# Side-chain swaps in a nanobody against a DUF1659 protein

The target was a DUF1659 domain-containing protein from Tepidibacter.

Target sequence: MAVVKIPKESLIKLTFSLGLDEHGKEILRKKSLSHVKNDATDDNIYYVAKGISGLQQHTLMDVVRQDNSSLSE

Starting nanobody, numbered sequentially along the chain: QVQLQESGGGLVQAGGSLRLSCAVSGSIDSSYYLGWYRQAPGKQREFVASISSKGGAYYRDSVKGRFTISRDNAKNTVYLQMNSLKPEDTAVYYCNAARYYGGYFDGDDEYWGQGTQVTVSS

Structure prediction before any mutation:
Amino acid sequence: MAVVKIPKESLIKLTFSLGLDEHGKEILRKKSLSHVKNDATDDNIYYVAKGISGLQQHTLMDVVRQDNSSLSE
Amino acid sequence: QVQLQESGGGLVQAGGSLRLSCAVSGSIDSSYYLGWYRQAPGKQREFVASISSKGGAYYRDSVKGRFTISRDNAKNTVYLQMNSLKPEDTAVYYCNAARYYGGYFDGDDEYWGQGTQVTVSS
């Protein structure tokens, strides 16, 4: 009868700036990283995001971690 | 299935011009912008220009006034006219179709071409 929480893989949403448009406004691009282990630490996730940003030389504007779980009996 | 095919790249002297074309096969709706990115060896891919289905165009600052993006909706083709080319414009140029909404390009709902090489000699 007890409800069980079963963690699922995490989804990471990254926002990058591609630079400024002709009006000085940031050109934004969003990208998801899927299949992230649910036990990955926030520090490791952020370090990976910074690594991706550095290799691509796009400015990292935001990192969002979305954790998911199912609930069942 | 949407496919993008670039053409028109090549070798050109500094100060010269090239016109890139990208043919789009398949169907994309009006929320997709067609655009161009470029990538030089050892560097990240960078935005060059993008154009909406209604003709609104956006440019990276360094190419504004030298490059013109246009699209022919009847031919389902986007063009990049590149004038006053500089050696720093040397890169592989990629055609892109990406959904734009909410103030951003959706990197999870986009299509890319295979690229065409542009080389500007000094």

All structures and binding effects described here were computed, and none was measured.

1. The first mutant carried G107->W in the binder's CDR3, and its predicted interaction with the target suffered badly. The glycine backbone had hydrogen-bonded to target K30 and K31. With tryptophan, no reliable pose emerged, suggesting that the loop as it then stood could not accommodate the ring.

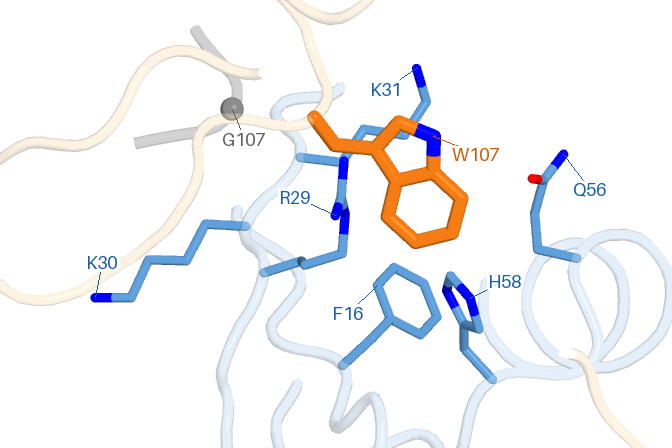
G107->W near target F16, R29, K30 and K31, with the old side chain gray, the new one orange and target residues blue. Dashes in these pictures mark polar contacts in a single prediction; the discussion ignores those that don't recur across predictions.

2. The CDR3 swap Y104->A was predicted to leave the binder far less able to bind. The tyrosine had rested against target L28 and K30, and the mutant could not be placed with confidence. The starting interface probably depended on that packing.

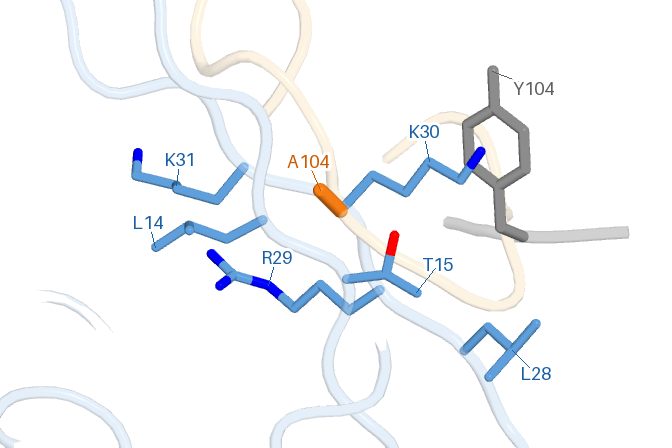
Y104->A overlaid on the baseline pose, near target L28, R29 and K30.

3. Pairing Y59->K in CDR2 with G107->E came out as affinity-lowering in the prediction. Binder Y59 had only grazed target L20, D21 and E22, while G107 had supplied backbone hydrogen bonds. Glutamate might seem suited to the basic target stretch from R29 to K31, but there was no dependable pose, and neither swap could be blamed individually.

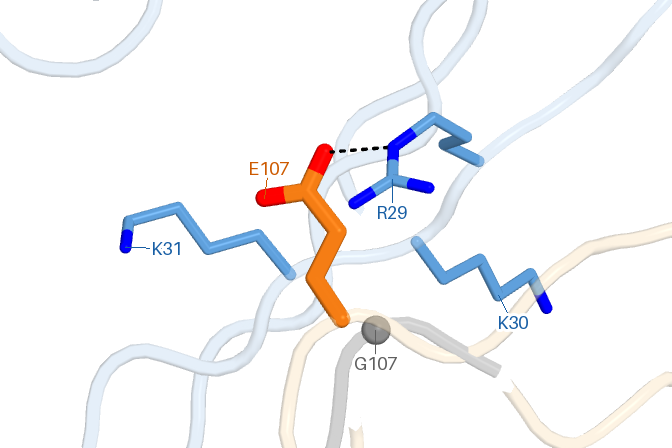
G107->E beside target R29, K30 and K31.

4. After Y58->L and Y104->L, predicted affinity was reduced. Binder Y58, in CDR2, had scarcely reached target D21, whereas Y104 had lain against target L28 and K30. Leucine kept both positions hydrophobic without the rings, but the complex was too uncertain to show which change mattered.

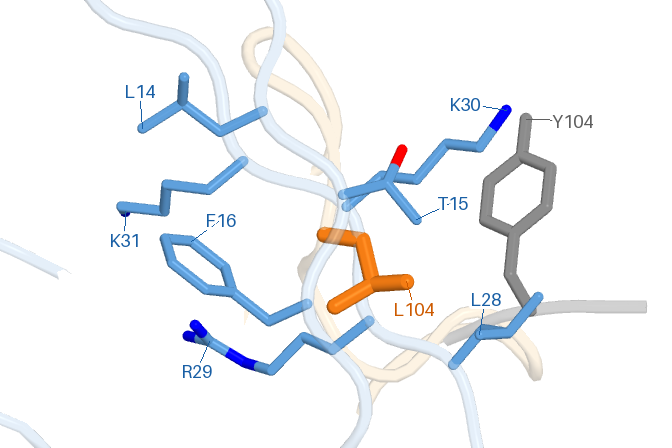
Y104->L overlaid on the baseline pose, near target F16, L28 and K30.

5. With Y101->R in CDR3, the modelled interaction benefited. Neither tyrosine nor arginine made a persistent contact with the target, so the contacts did not explain the gain. This mutant replaced the starting design as the baseline.

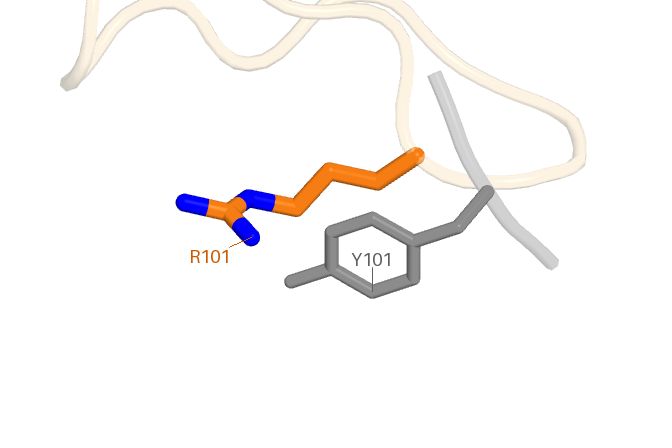
Y101->R, with no target residue near enough to draw.

6. The D108->S mutant was expected to be much less able to bind. This CDR3 aspartate had formed a salt bridge with target K31 and hydrogen bonds with target S32, including its backbone. Serine, shorter and neutral, gave no convincing pose, plausibly because the site needed the carboxylate's charge and reach.

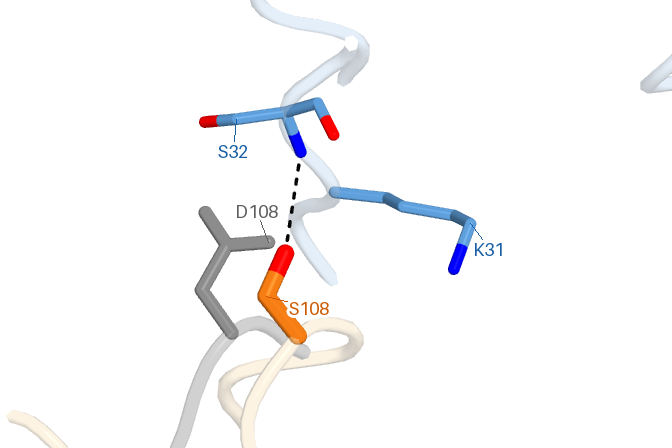
D108->S beside target K31 and S32.

7. On its own, Y59->K was computed to be affinity-enhancing. Where tyrosine had merely brushed target L20, lysine lay against target E22 and formed a salt bridge with it. The adjoining framework engaged too: binder R60 hydrogen-bonded to the backbone of target L18 and touched G19, and binder D61 paired backbones with target L20. The charge pair may have drawn this segment in, and K59 joined R101 in the baseline.

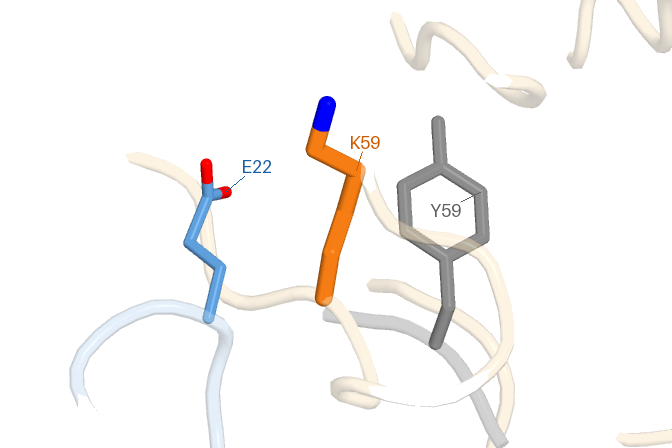
Y59->K beside target E22.

8. Predicted affinity fell after S31->T in CDR1 and F105->Y in CDR3. Binder position 31 made no lasting contact either way. Y105 kept the backbone bonds to target L28 and K30 and the packing against I27, but lost that against R29. Binder Y58 and R60 also lost contacts, while Y37 and R45 gained some. The added hydroxyl was the likelier cause, though this pair could not establish that.

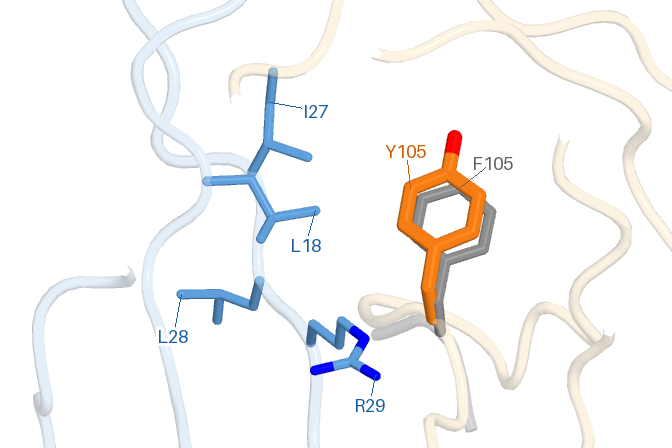
F105->Y among target L18, I27, L28 and R29.

9. When Y104->H was combined with E110->L, the predicted interaction suffered severely. Binder Y104 had packed against target L28 and K30, and binder E110 had made a salt bridge with target R29. Histidine offered a smaller, more polar ring and leucine no charge, but without a trustworthy pose their effects remained unresolved.

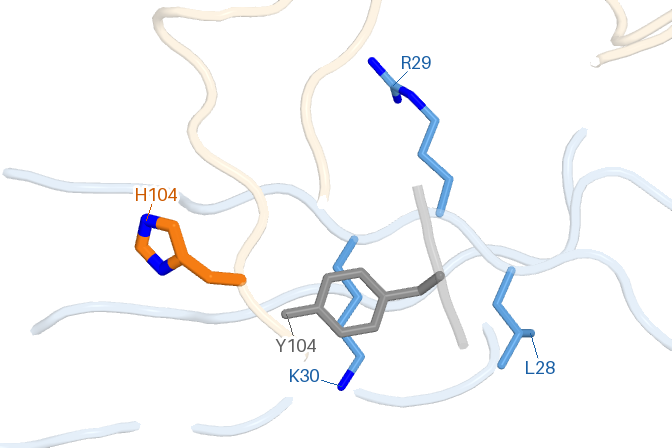
Y104->H overlaid on the baseline pose, beside target L28, R29 and K30.

10. F105->D was predicted to leave the nanobody far less able to bind. The phenylalanine had packed against target I27 and R29 while its backbone paired with target L28 and K30. Aspartate yielded no settled pose, suggesting that a charge near the arginine was no substitute for nonpolar surface.

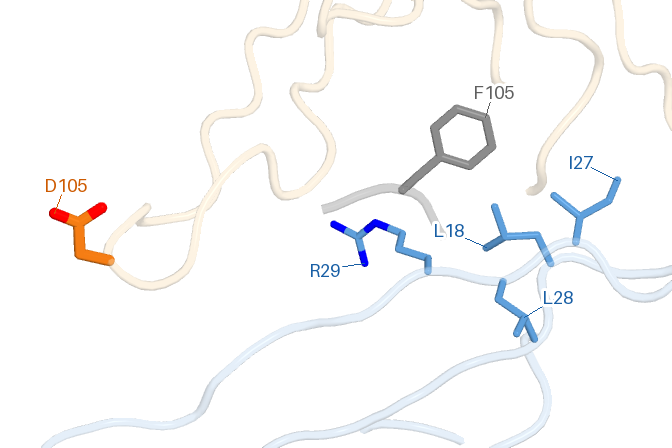
F105->D overlaid on the baseline pose, near target L18, I27 and R29.

11. Made together, Y104->A and G107->W were modelled as affinity-enhancing. W107 kept the backbone bond to target K30 and spread across target F16, R29, K31, I52, Q56 and H58. A104 sat against target L28, R29 and K30, while binder D108 gave up some contact with target S32. Each swap alone had badly hurt the starting design. Perhaps alanine let the loop seat the tryptophan, although R101 and K59 were now present and may have helped. Both swaps entered the baseline.

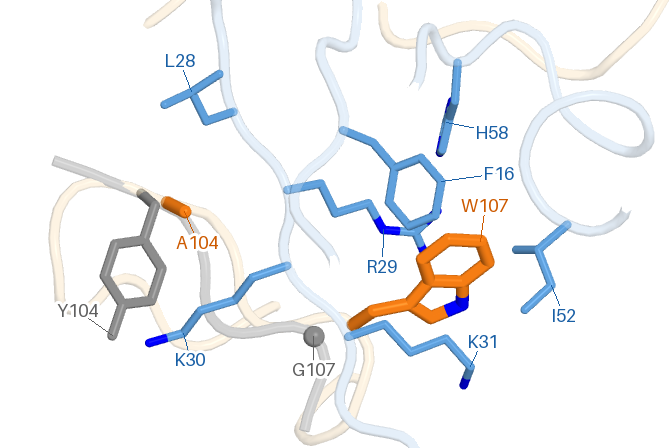
Y104->A and G107->W among target F16, L28, R29, K30, K31, I52 and H58.

12. The reversion W107->G reduced predicted affinity. Glycine hydrogen-bonded through its backbone to target K30 and K31, but the ring's broad packing vanished, and binder F105 lost touch with target R29. Contacts gained by binder Y37, R45 and D108 evidently did not compensate. This isolated a contribution from the tryptophan, which stayed.

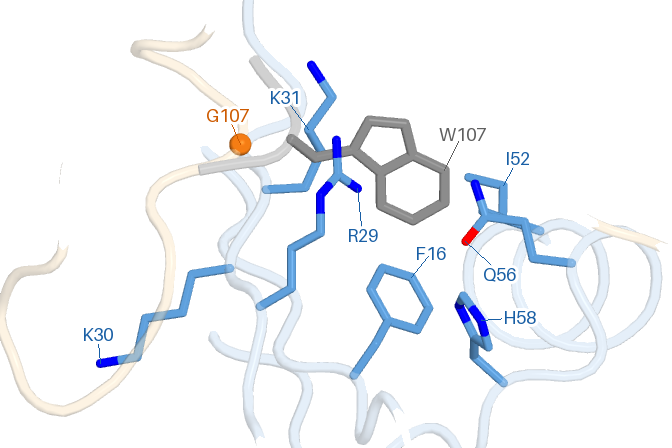
W107->G near target F16, K30, I52, Q56 and H58.

13. With R101->Q, the predicted interaction was essentially unaffected. In this baseline, binder R101 made a backbone hydrogen bond to target K30 while holding a like charge close to it. Glutamine kept the bond and removed the charge, so any repulsion apparently cost little. The baseline retained arginine.

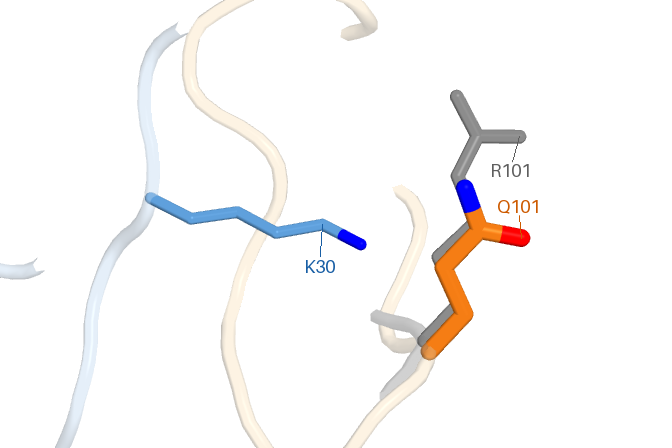
R101->Q beside target K30.

14. The F105->E mutant was expected to bind far less well. It removed the ring that had covered target I27 and R29, and no clear binding mode remained. Glutamate's extra methylene apparently could not overcome the problem seen with aspartate, a charge on a largely nonpolar patch.

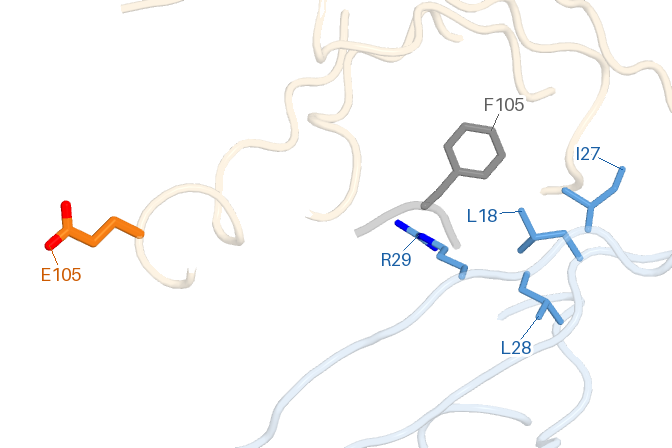
F105->E overlaid on the baseline pose, near target L18, I27 and R29.

15. F105->Y, now alone, was computed to be strongly affinity-lowering. Tyrosine again preserved the backbone pairing and the contact with target I27 but lost target R29. Binder R60 also let go of target G19 and L20, although binder K59 gained packing against target E22. The site seemed intolerant of even one added hydroxyl.

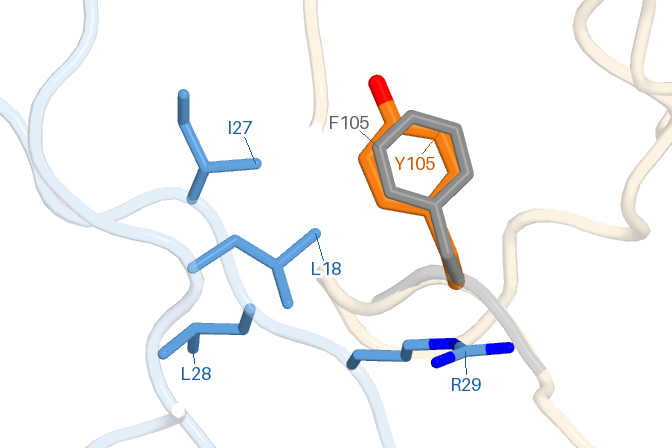
F105->Y beside target L18, I27, L28 and R29.

16. After K59->R, predicted affinity was about unchanged. By this stage the lysine held target E22 only through a backbone hydrogen bond. Arginine kept that and added packing and a salt bridge, perhaps too exposed on this target loop to be worth much. Lysine remained in the baseline.

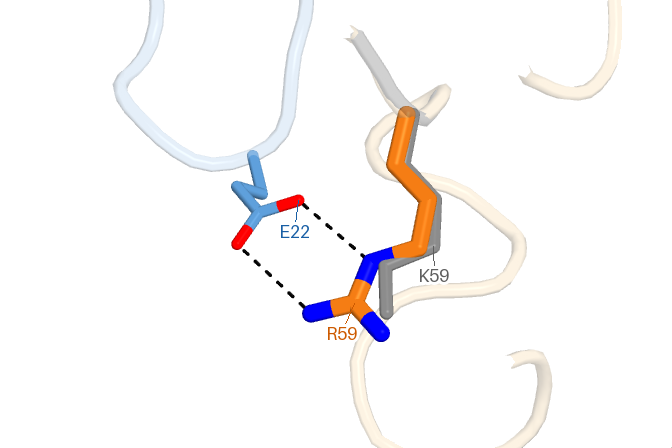
K59->R beside target E22.

17. F105->D was tried again, now with A104 and W107 present, and the modelled interaction suffered heavily. Without the phenyl ring against target I27 and R29, the binder again had no reliable placement. The tryptophan had apparently not made F105 dispensable.

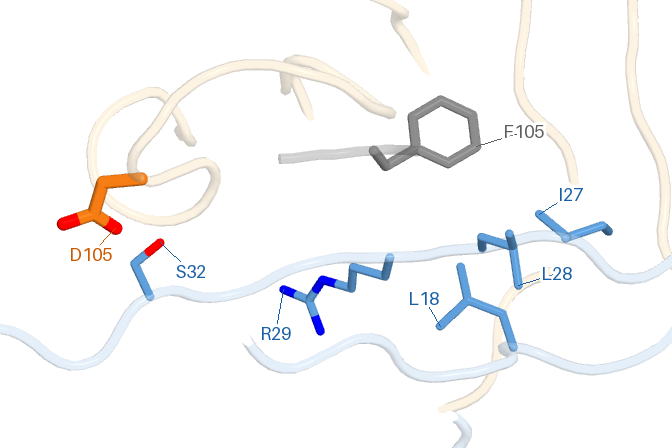
F105->D overlaid on the baseline pose, near target L18, I27, R29 and S32.

18. D106->E with W107->V was predicted to leave the binder much less able to bind. Binder D106 had leaned on target K30, and W107 had reached target F16, I52 and their neighbours. A short, branched valine could hardly span that surface, but the pose was uncertain and the glutamate may have contributed too.

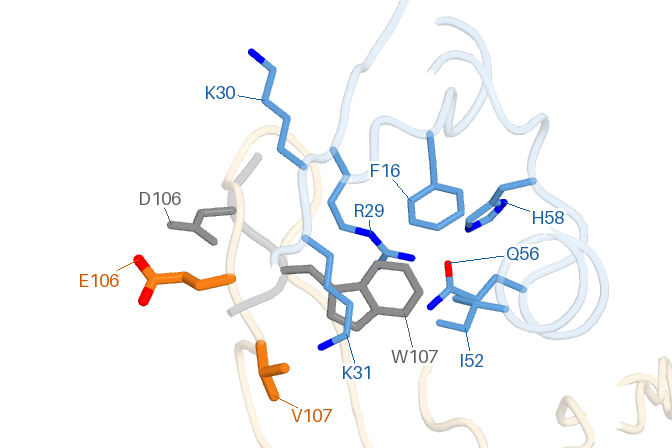
D106->E and W107->V near target F16, K30, I52 and H58.

19. The D108->N and E110->N mutant was modelled as sharply affinity-lowering. The two acids had formed salt bridges with target K31 and R29, respectively. Asparagines can still hydrogen-bond, yet no credible pose emerged, which pointed to a need for charge without separating the two positions.

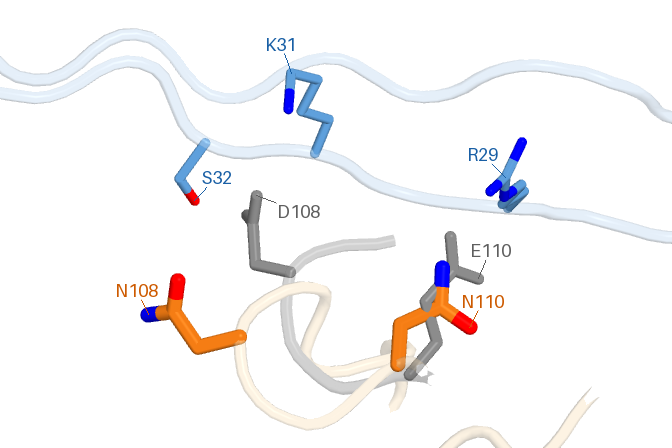
D108->N and E110->N overlaid on the baseline pose, beside target R29, K31 and S32.

The best design was mutant 11, carrying Y59->K, Y101->R, Y104->A and G107->W. Its interface was confidently modelled, and it was predicted to bind far better than the starting nanobody.

Final sequence: QVQLQESGGGLVQAGGSLRLSCAVSGSIDSSYYLGWYRQAPGKQREFVASISSKGGAYKRDSVKGRFTISRDNAKNTVYLQMNSLKPEDTAVYYCNAARYRGGAFDWDDEYWGQGTQVTVSS

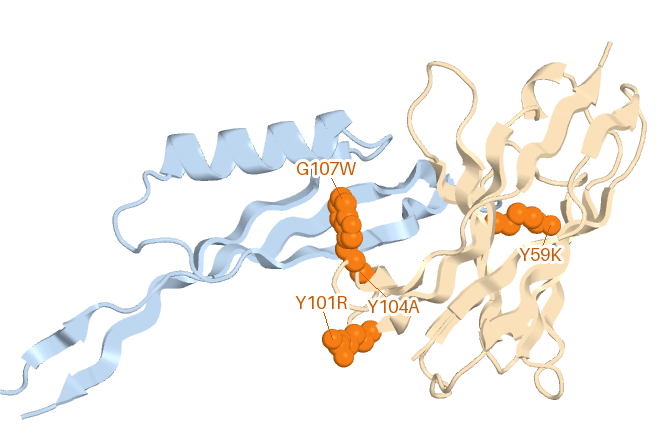
The final complex, with the target pale blue, the binder pale orange and side chains that differ from the start shown as orange spheres.

The predictions favored a CDR3 that paired its backbone with the target strand at L28 and K30 and anchored two aromatic side chains nearby. Phenylalanine at binder position 105 covered target I27 and R29, while tryptophan at 107 reached target F16, I52 and H58. That tryptophan helped only in the design that also had A104, K59 and R101, so these were best treated as a set. Acids at binder positions 108 and 110 complemented target K31 and R29.

At the edges, lysine and arginine served about equally at binder position 59, near target E22, as did arginine and glutamine at 101. The framework added contacts that no swap tested: binder Q44 with target G54 to Q57, binder F47 with target L18 and I27, and binder R60 and D61 with target L18 to L20. The predictions argued against an acid or a hydroxyl at 105, neutralizing 108 alone or with 110, trimming 104 without the tryptophan, and shrinking 107 once its ring was seated.